# Reading an Antibody Interface on Octopus Domain-Binding Glutamic Acid-Rich 3

The target is domain-binding glutamic acid-rich 3 from Octopus, possibly one domain of it. The binder is an antibody Fv, a heavy-chain and a light-chain variable domain. All structures here are modelled, and every verdict on binding comes from a prediction model's view of the interface, not from the lab. Residues are numbered sequentially along each chain shown, not by an antibody scheme.

Target sequence: MPVILYSTSVSGCRATKKKIESIKTVLNSKNIEFTEIDISKDVEDKNKMRSLCGNEAALPPQLFNEEEYLGDYDLFYEAVEAQDVKKFLKLE

Starting design: VH: EVQLVESGGGLVQPGGSLRLSCAASGFNFGDYDIHWVRQAPGKGLEWVAYIDPDDGYTSYADSVKGRFTISADTSKNTAYLQMNSLRAEDTAVYYCARNSKEYEGVLAYWGQGTLVTVSS VL: DIQMTQSPSSLSASVGDRVTITCRASQSISYYLAWYQQKPGKAPKLLIYSTSSLLSGVPSRFSGSRSGTDFTLTISSLQPEDFATYYCQQNSEDGERFTFGQGTKVEIK

Here is the predicted structure of the unmutated complex.
Amino acid sequence: MPVILYSTSVSGCRATKKKIESIKTVLNSKNIEFTEIDISKDVEDKNKMRSLCGNEAALPPQLFNEEEYLGDYDLFYEAVEAQDVKKFLKLE
Amino acid sequence: EVQLVESGGGLVQPGGSLRLSCAASGFNFGDYDIHWVRQAPGKGLEWVAYIDPDDGYTSYADSVKGRFTISADTSKNTAYLQMNSLRAEDTAVYYCARNSKEYEGVLAYWGQGTLVTVSS
Amino acid sequence: DIQMTQSPSSLSASVGDRVTITCRASQSISYYLAWYQQKPGKAPKLLIYSTSSLLSGVPSRFSGSRSGTDFTLTISSLQPEDFATYYCQQNSEDGERFTFGQGTKVEIK
């Protein structure tokens, strides 16, 4: 599955949890398959997410098509508002 | 700049009530969890409660559950701690703190604290 | 609830000494542990999050490490401004709660 969502299941920040659930809800409602990588399970997954984003301070959620960085929650939400989600994900 | 200013501390008798306020500025109040952490004189830090102002979700330490109520007024950018049935062991400096997104939810931002003394 | 057992409760050290403070969690908390510094009359100051990640502006003489449920704060060469009380704290996503260790007071010898 080319769409990859970097997430976390362990966070002291409810805003992060809400953003992750919002993305998953949209993806599921549009029947878009994705791989979820939970950075709380392995610090190397956090490091990889940040390396691929080119940002050592990057926080989940982050979206990729394979290893191509697509954006964070804010960019995804803009795509939702523009009704361009599949284009944003490089699926069209 | 992020600022948190506590107020409402004072002297109260056992069994009494007190309401603390935490006035927040410099950030979008609904985007962050607001915590209360207390410190008894000469003792360590004890987490008390938090609220998510966006949806009203709350969590409490067992030592205060049923006696304390945390709330928020997003129109005033203020969180409150209503403390009822106060006991001598509730005597402490009460800090308001905000979590952090950039530091994976830990408490990076703190107020100056307000002293609550529960004594006959 | 998760209990954080911090040791020692106090220590005396000289400027230049290597100082080590430990916290033990009563159950697994993964890497979700923070360290705070507190000086008398002041609010706590976050030094380290996620076991070993230093905040911007925190001197590199501070470091954190983990072995299982045992966590260590190390000050490689103690400076005069480092005399303070240090607290560990677990993030409480697992229980939606937060727990501090009881603190370690670092005093001048």

## How the starting design sits

In the model, the heavy chain covers a positively charged stretch of the target. Heavy-chain D52 and D55 form salt bridges with target R14 and K18, and D54 forms one with K18. Heavy-chain Y50 and Y57 lie against R14, while the side chain of D33 hydrogen-bonds to R14's backbone. In CDR-H3, N99 bonds to the backbone of target G12, E104 pairs with K46 and R50, and K101 sits near K19, a like charge. The light chain adds two CDR-L1 tyrosines: Y31 reaches the backbone of target I39 and rests on S40 and V43, and Y32 reaches the backbone of V10 and rests on V10 and S40.

This design is the first baseline. Each new design changes the current baseline, which is replaced only when the calculation ranks the new one higher.

## The heavy-chain face over R14

Problem: What happens with heavy-chain D33->Q/Y50->N/S100->A, in CDR-H1, CDR-H2 and CDR-H3?

Solution: The design is predicted to weaken binding by a wide margin, so the baseline stays. Heavy-chain D33 and Y50 both contact target R14 in the baseline, whereas S100 has no lasting contact. The model finds no trustworthy placement for the new side chains. Losing the tyrosine's broad ring may contribute, but the three mutations cannot be separated.

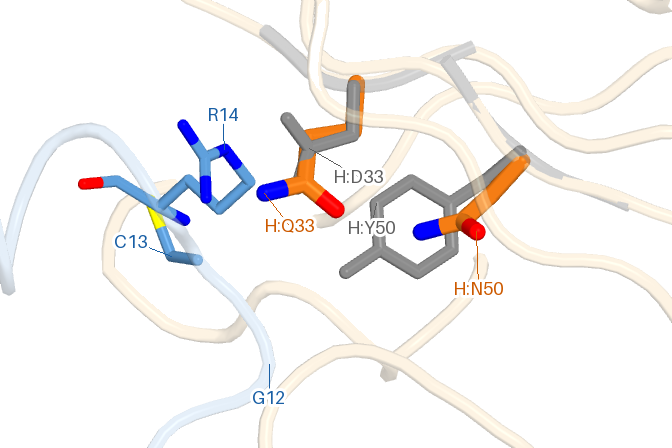
Heavy-chain D33->Q and Y50->N laid onto the baseline's pose, with old side chains gray, new ones orange and target G12, C13 and R14 blue. These views use one predicted model apiece and draw its polar contacts as dashes; only those that persist from model to model count as bonds in the text.

Problem: Now keep the acid at position 33 but lengthen it: heavy-chain D33->E/Y57->K/E102->A. How does this fare?

Solution: Computed binding goes down sharply, and the baseline is unchanged. D33 had bonded to the backbone of target R14 and Y57 had lain against R14's side chain; E102 only grazed L59. None of the replacements is placed with confidence. A plausible contributor is K57, which would bring positive charge towards a positive arginine, though the blame cannot be assigned.

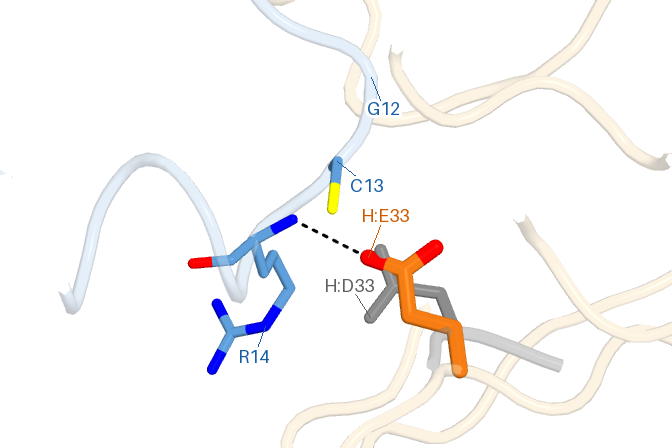
Heavy-chain D33->E near target G12, C13 and R14.

Problem: What does heavy-chain D54->N/E102->Q with light-chain S50->G do, touching CDR-H2, CDR-H3 and CDR-L2?

Solution: The calculation sees essentially no change, and the baseline is kept. Heavy-chain D54 loses its salt bridge with target K18, and N54 finds no steady partner. Q102 now rests on A57, where E102 had only brushed L59. Light-chain S50 gives up a marginal contact with K46. One possible reading is that D52 and D55, which also pair with K18 in the starting design, cover for the lost charge.

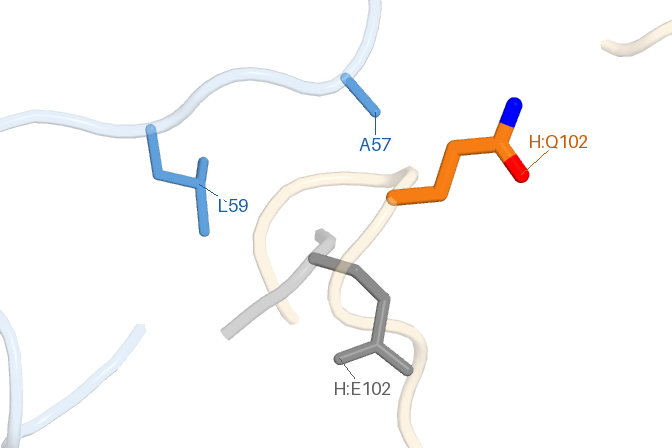
Heavy-chain E102->Q near target A57 and L59.

Problem: Heavy-chain Y57, in CDR-H2, is changed alone: Y57->E. Does an acid beside a basic patch do well?

Solution: This mutation is strongly disfavored by the calculation; the baseline stands. Y57 had lain against target R14, and E57 has no reliable placement. Opposite charge alone apparently does not replace the tyrosine's large aromatic surface here, perhaps because acids already surround R14.

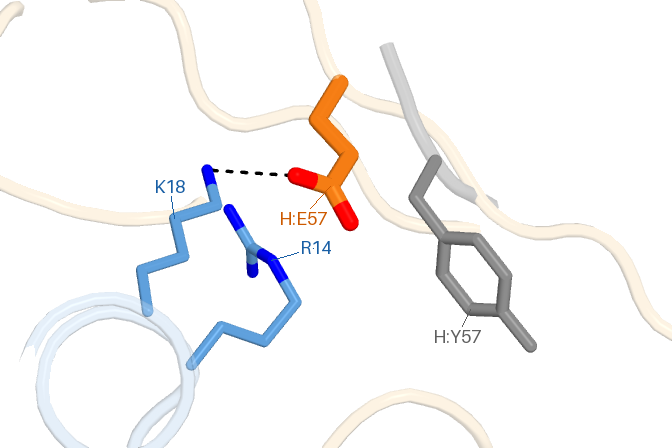
Heavy-chain Y57->E near target R14 and K18.

Problem: What is the effect of heavy-chain D33->P/D55->S/K101->L?

Solution: The design is expected to hurt binding badly, and it is not carried forward. In the baseline, D33 holds R14's backbone, D55 pairs with target R14 and K18, and K101 sits close to K19. The new residues cannot be placed reliably. Proline and serine both lack the negative charge of the aspartates they replace, which may outweigh any relief from removing K101's like charge.

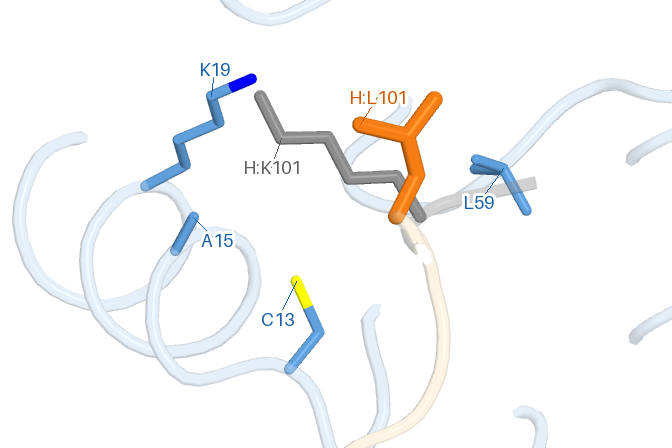
Heavy-chain K101->L laid onto the baseline's pose, near target C13, A15, K19 and L59.

Problem: Consider heavy-chain D31->T/Y57->N with light-chain Y32->D, spanning CDR-H1, CDR-H2 and CDR-L1.

Solution: Computed binding goes down, and the baseline remains. Heavy-chain D31 only skimmed target A15, but Y57 covered R14, and light-chain Y32 bonded to V10's backbone while resting on V10 and S40. The new contacts are too uncertain to read. Two aromatic rings are exchanged for small polar or charged groups, a likely but unproven source of the loss.

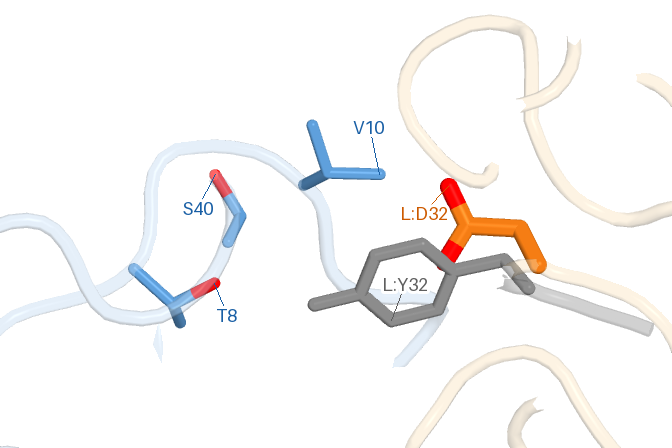
Light-chain Y32->D laid onto the baseline's pose, near target T8, V10 and S40.

Problem: If heavy-chain position 57 needs bulk, will a greasy side chain do? The mutation is Y57->L, alone.

Solution: It is predicted to weaken binding greatly, leaving the baseline in place. Y57 had covered target R14, and L57 has no dependable pose. Leucine is hydrophobic but has no aromatic ring, so general greasiness does not seem to be enough beside this arginine.

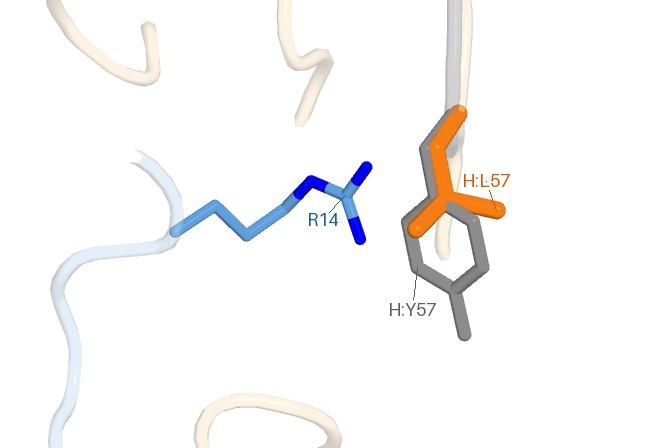
Heavy-chain Y57->L laid onto the baseline's pose, near target R14.

## The light-chain loops, with a return to heavy-chain 57

Problem: What follows from heavy-chain S100->Y with light-chain Y31->L/E93->K?

Solution: The calculation ranks this design far lower, so nothing is carried forward. Light-chain Y31 had bonded to the backbone of target I39 and rested on S40 and V43. Heavy-chain S100 had no steady contact, and light-chain E93 barely reached S11. The replacements are not placed convincingly. Leucine cannot make the tyrosine side chain's hydrogen bond, which may matter, but the other two mutations are not ruled out.

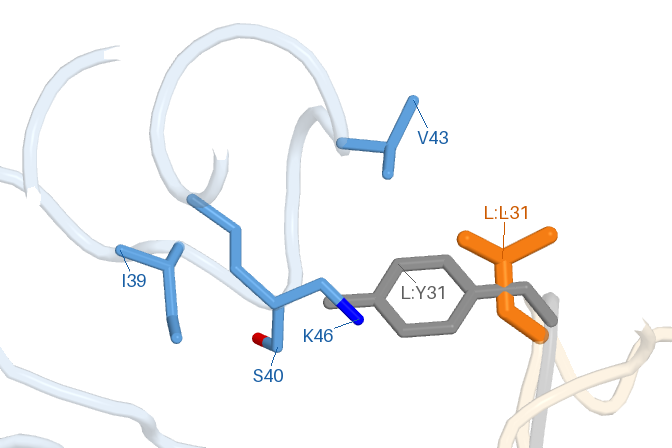
Light-chain Y31->L laid onto the baseline's pose, near target I39, S40, V43 and K46.

Problem: Would a shorter acid suit heavy-chain position 57? Here Y57->D is made alone.

Solution: Computed binding drops again, and the baseline holds. As with glutamate, the tyrosine's contact with target R14 is given up and the new residue has no reliable pose. The likely reason is the same: a small charged group offers no aromatic surface.

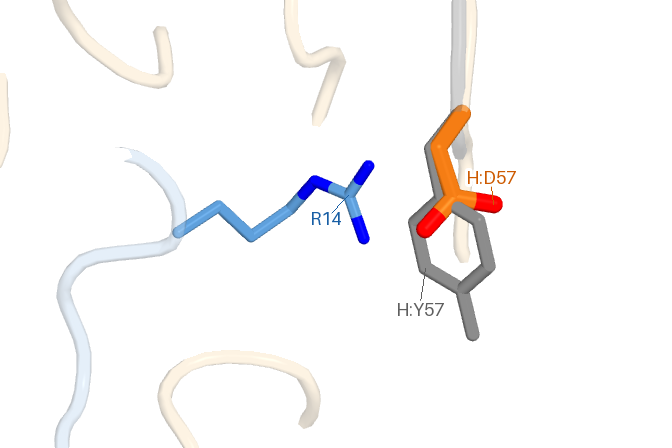
Heavy-chain Y57->D laid onto the baseline's pose, near target R14.

Problem: Light-chain S30, in CDR-L1, becomes leucine: S30->L, alone. Does added bulk help?

Solution: It is expected to hurt, and the baseline stays. S30 merely touched target S40, and L30 is not confidently placed, so the contacts explain little. A greasy side chain beside a polar serine may simply be a poor match.

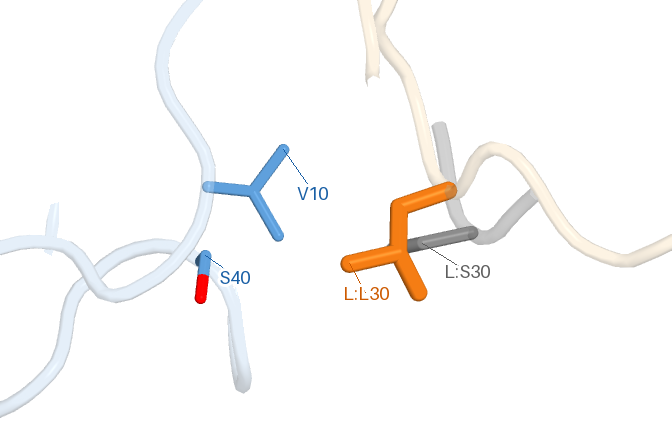
Light-chain S30->L near target V10 and S40.

## Where the third loops meet G12

Problem: What does heavy-chain G105->A with light-chain E93->G/F98->W do, in CDR-H3 and CDR-L3?

Solution: The calculation strongly favors this design, which becomes the new baseline with all three mutations. Light-chain W98 rests on target G12, where F98 had no steady contact. Heavy-chain A105 and light-chain G93 make only light contacts, around V10 and its neighbors. There are costs: heavy-chain E104 loses its salt bridge with R50, and light-chain Y32 its bond to V10's backbone. Tryptophan's larger aromatic surface is a reasonable explanation, though the three mutations arrive together.

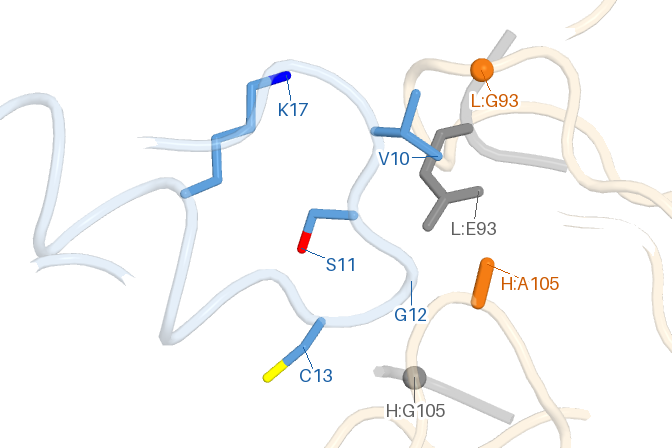
Light-chain E93->G and heavy-chain G105->A near target V10, S11, G12, C13 and K17.

Problem: In this new baseline, light-chain W98->N is made alone. How much rests on position 98?

Solution: Computed binding falls steeply, so W98 is retained. N98 has no steady contact in place of the tryptophan's cover over target G12. Light-chain D94 gains a salt bridge with K17, but heavy-chain D33 no longer lies against R14. Asparagine is small and polar, so the lost aromatic surface is the likeliest cause.

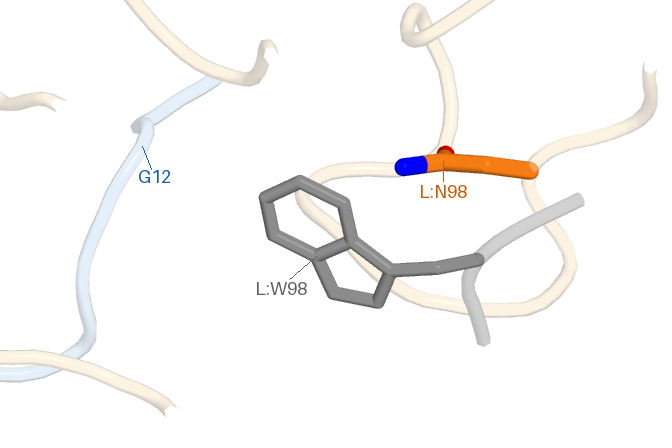
Light-chain W98->N near target G12.

## Light-chain CDR-L1 over V10

Problem: Light-chain Y32 is changed alone to leucine: Y32->L. Is the ring needed here?

Solution: The mutation is predicted to strengthen binding by a large margin, and L32 joins the baseline. Leucine still rests on target V10 and S40, as the tyrosine did. Elsewhere, the backbone of heavy-chain A105 now bonds to that of S11, light-chain Y31 also covers I39, and heavy-chain K101 moves out of K19's reach. Leucine's greasy side chain probably suits V10.

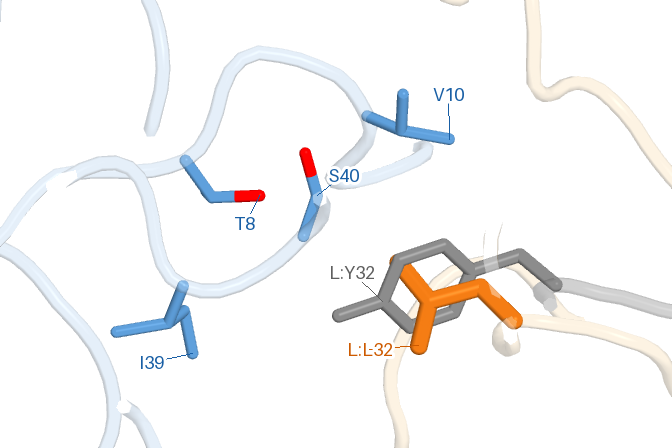
Light-chain Y32->L near target T8, V10, I39 and S40.

## CDR-H3 and its light-chain neighbors

Problem: What comes of heavy-chain K101->Q/A108->L with light-chain N91->V?

Solution: Computed binding goes up, a plain gain, and all three mutations enter the baseline. Heavy-chain Q101 settles against target C13, where K101 had only loose contacts. Light-chain V91 rests on V10, which N91 merely touched. Heavy-chain L108 has no steady target contact, as A108 had none. A hydrophobic valine beside a hydrophobic valine is a sensible match, but no single mutation can claim the gain.

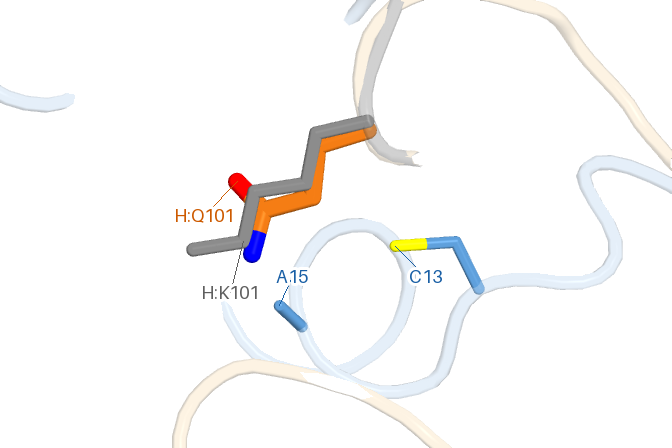
Heavy-chain K101->Q near target C13 and A15.

Problem: Finally, take heavy-chain Y57->H/E104->L with light-chain S30->L. What is the result?

Solution: The design is disfavored by the calculation, and the baseline stands. Heavy-chain H57 still covers target R14. L104 rests on S11 and L59 but gives up E104's salt bridge with K46. Light-chain L30 gains contacts with V10, S40 and K41 but loses S30's bond to S40's backbone, while Y31 lets go of K46 and L32 of S40. New greasy contacts may not repay the lost polar ones, though the shares are unknown.

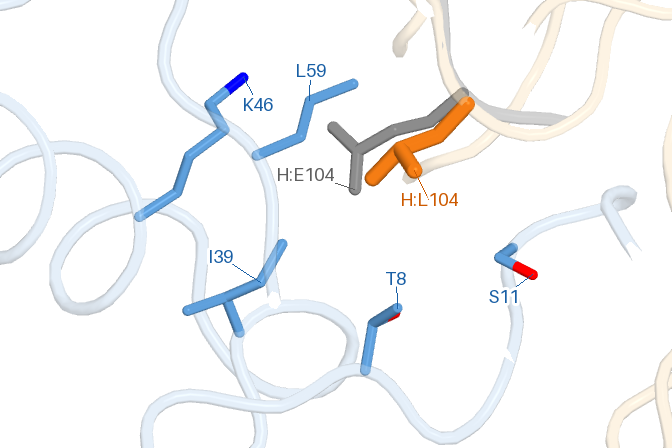
Heavy-chain E104->L near target T8, S11, I39, K46 and L59.

## The complete interface

The best design overall is therefore the baseline that includes heavy-chain K101->Q/A108->L and light-chain N91->V. It is predicted to bind far better than the starting design, from which it differs by heavy-chain K101->Q/G105->A/A108->L and light-chain Y32->L/N91->V/E93->G/F98->W.

Final design: VH: EVQLVESGGGLVQPGGSLRLSCAASGFNFGDYDIHWVRQAPGKGLEWVAYIDPDDGYTSYADSVKGRFTISADTSKNTAYLQMNSLRAEDTAVYYCARNSQEYEAVLLYWGQGTLVTVSS VL: DIQMTQSPSSLSASVGDRVTITCRASQSISYLLAWYQQKPGKAPKLLIYSTSSLLSGVPSRFSGSRSGTDFTLTISSLQPEDFATYYCQQVSGDGERWTFGQGTKVEIK

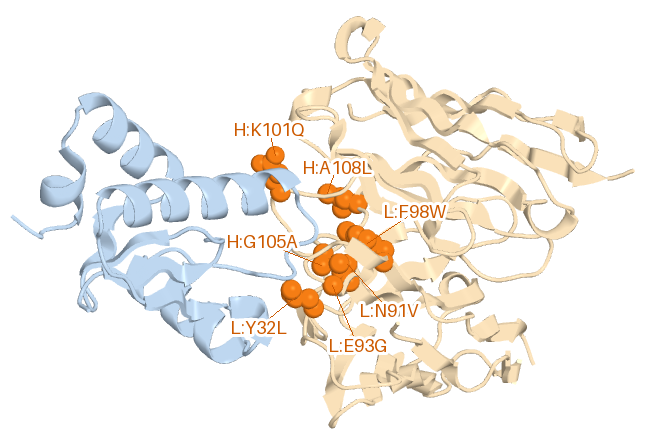
The whole final complex, with the target pale blue, the binder pale orange and the side chains that differ from the start shown as orange spheres.

## What this target wants from a binder

The predictions favor an acidic, aromatic heavy-chain surface over target R14 and K18. Position 57 gives the clearest lesson: glutamate, aspartate and leucine each fail alone in the calculation, so tyrosine should stay. Histidine keeps the contact, but was tried only within a losing combination. Aspartates at heavy-chain 33, 52 and 55 fit the basic patch; changes at 33 and 55 appeared only in losing combinations, and 52 was never varied. D54 looks more tolerant, since its change came in a design that ranked level.

Around G12 and V10, the predictions favor tryptophan at light-chain 98, not asparagine, and leucine at light-chain 32. Valine at 91 and heavy-chain glutamine at 101 came with a gain, but are not individually proven. Light-chain S30 is best left small and polar, since leucine lost both alone and in combination. Keeping light-chain Y31 and heavy-chain E104 is prudent, although each was changed only alongside other mutations.

What to avoid, then, is trading the aromatic cover over R14 or G12 for small or charged groups, and adding greasy bulk at light-chain 30. Adding positive charge near the target's lysines and arginines is also a poor bet on chemical grounds, though no design here tests it alone.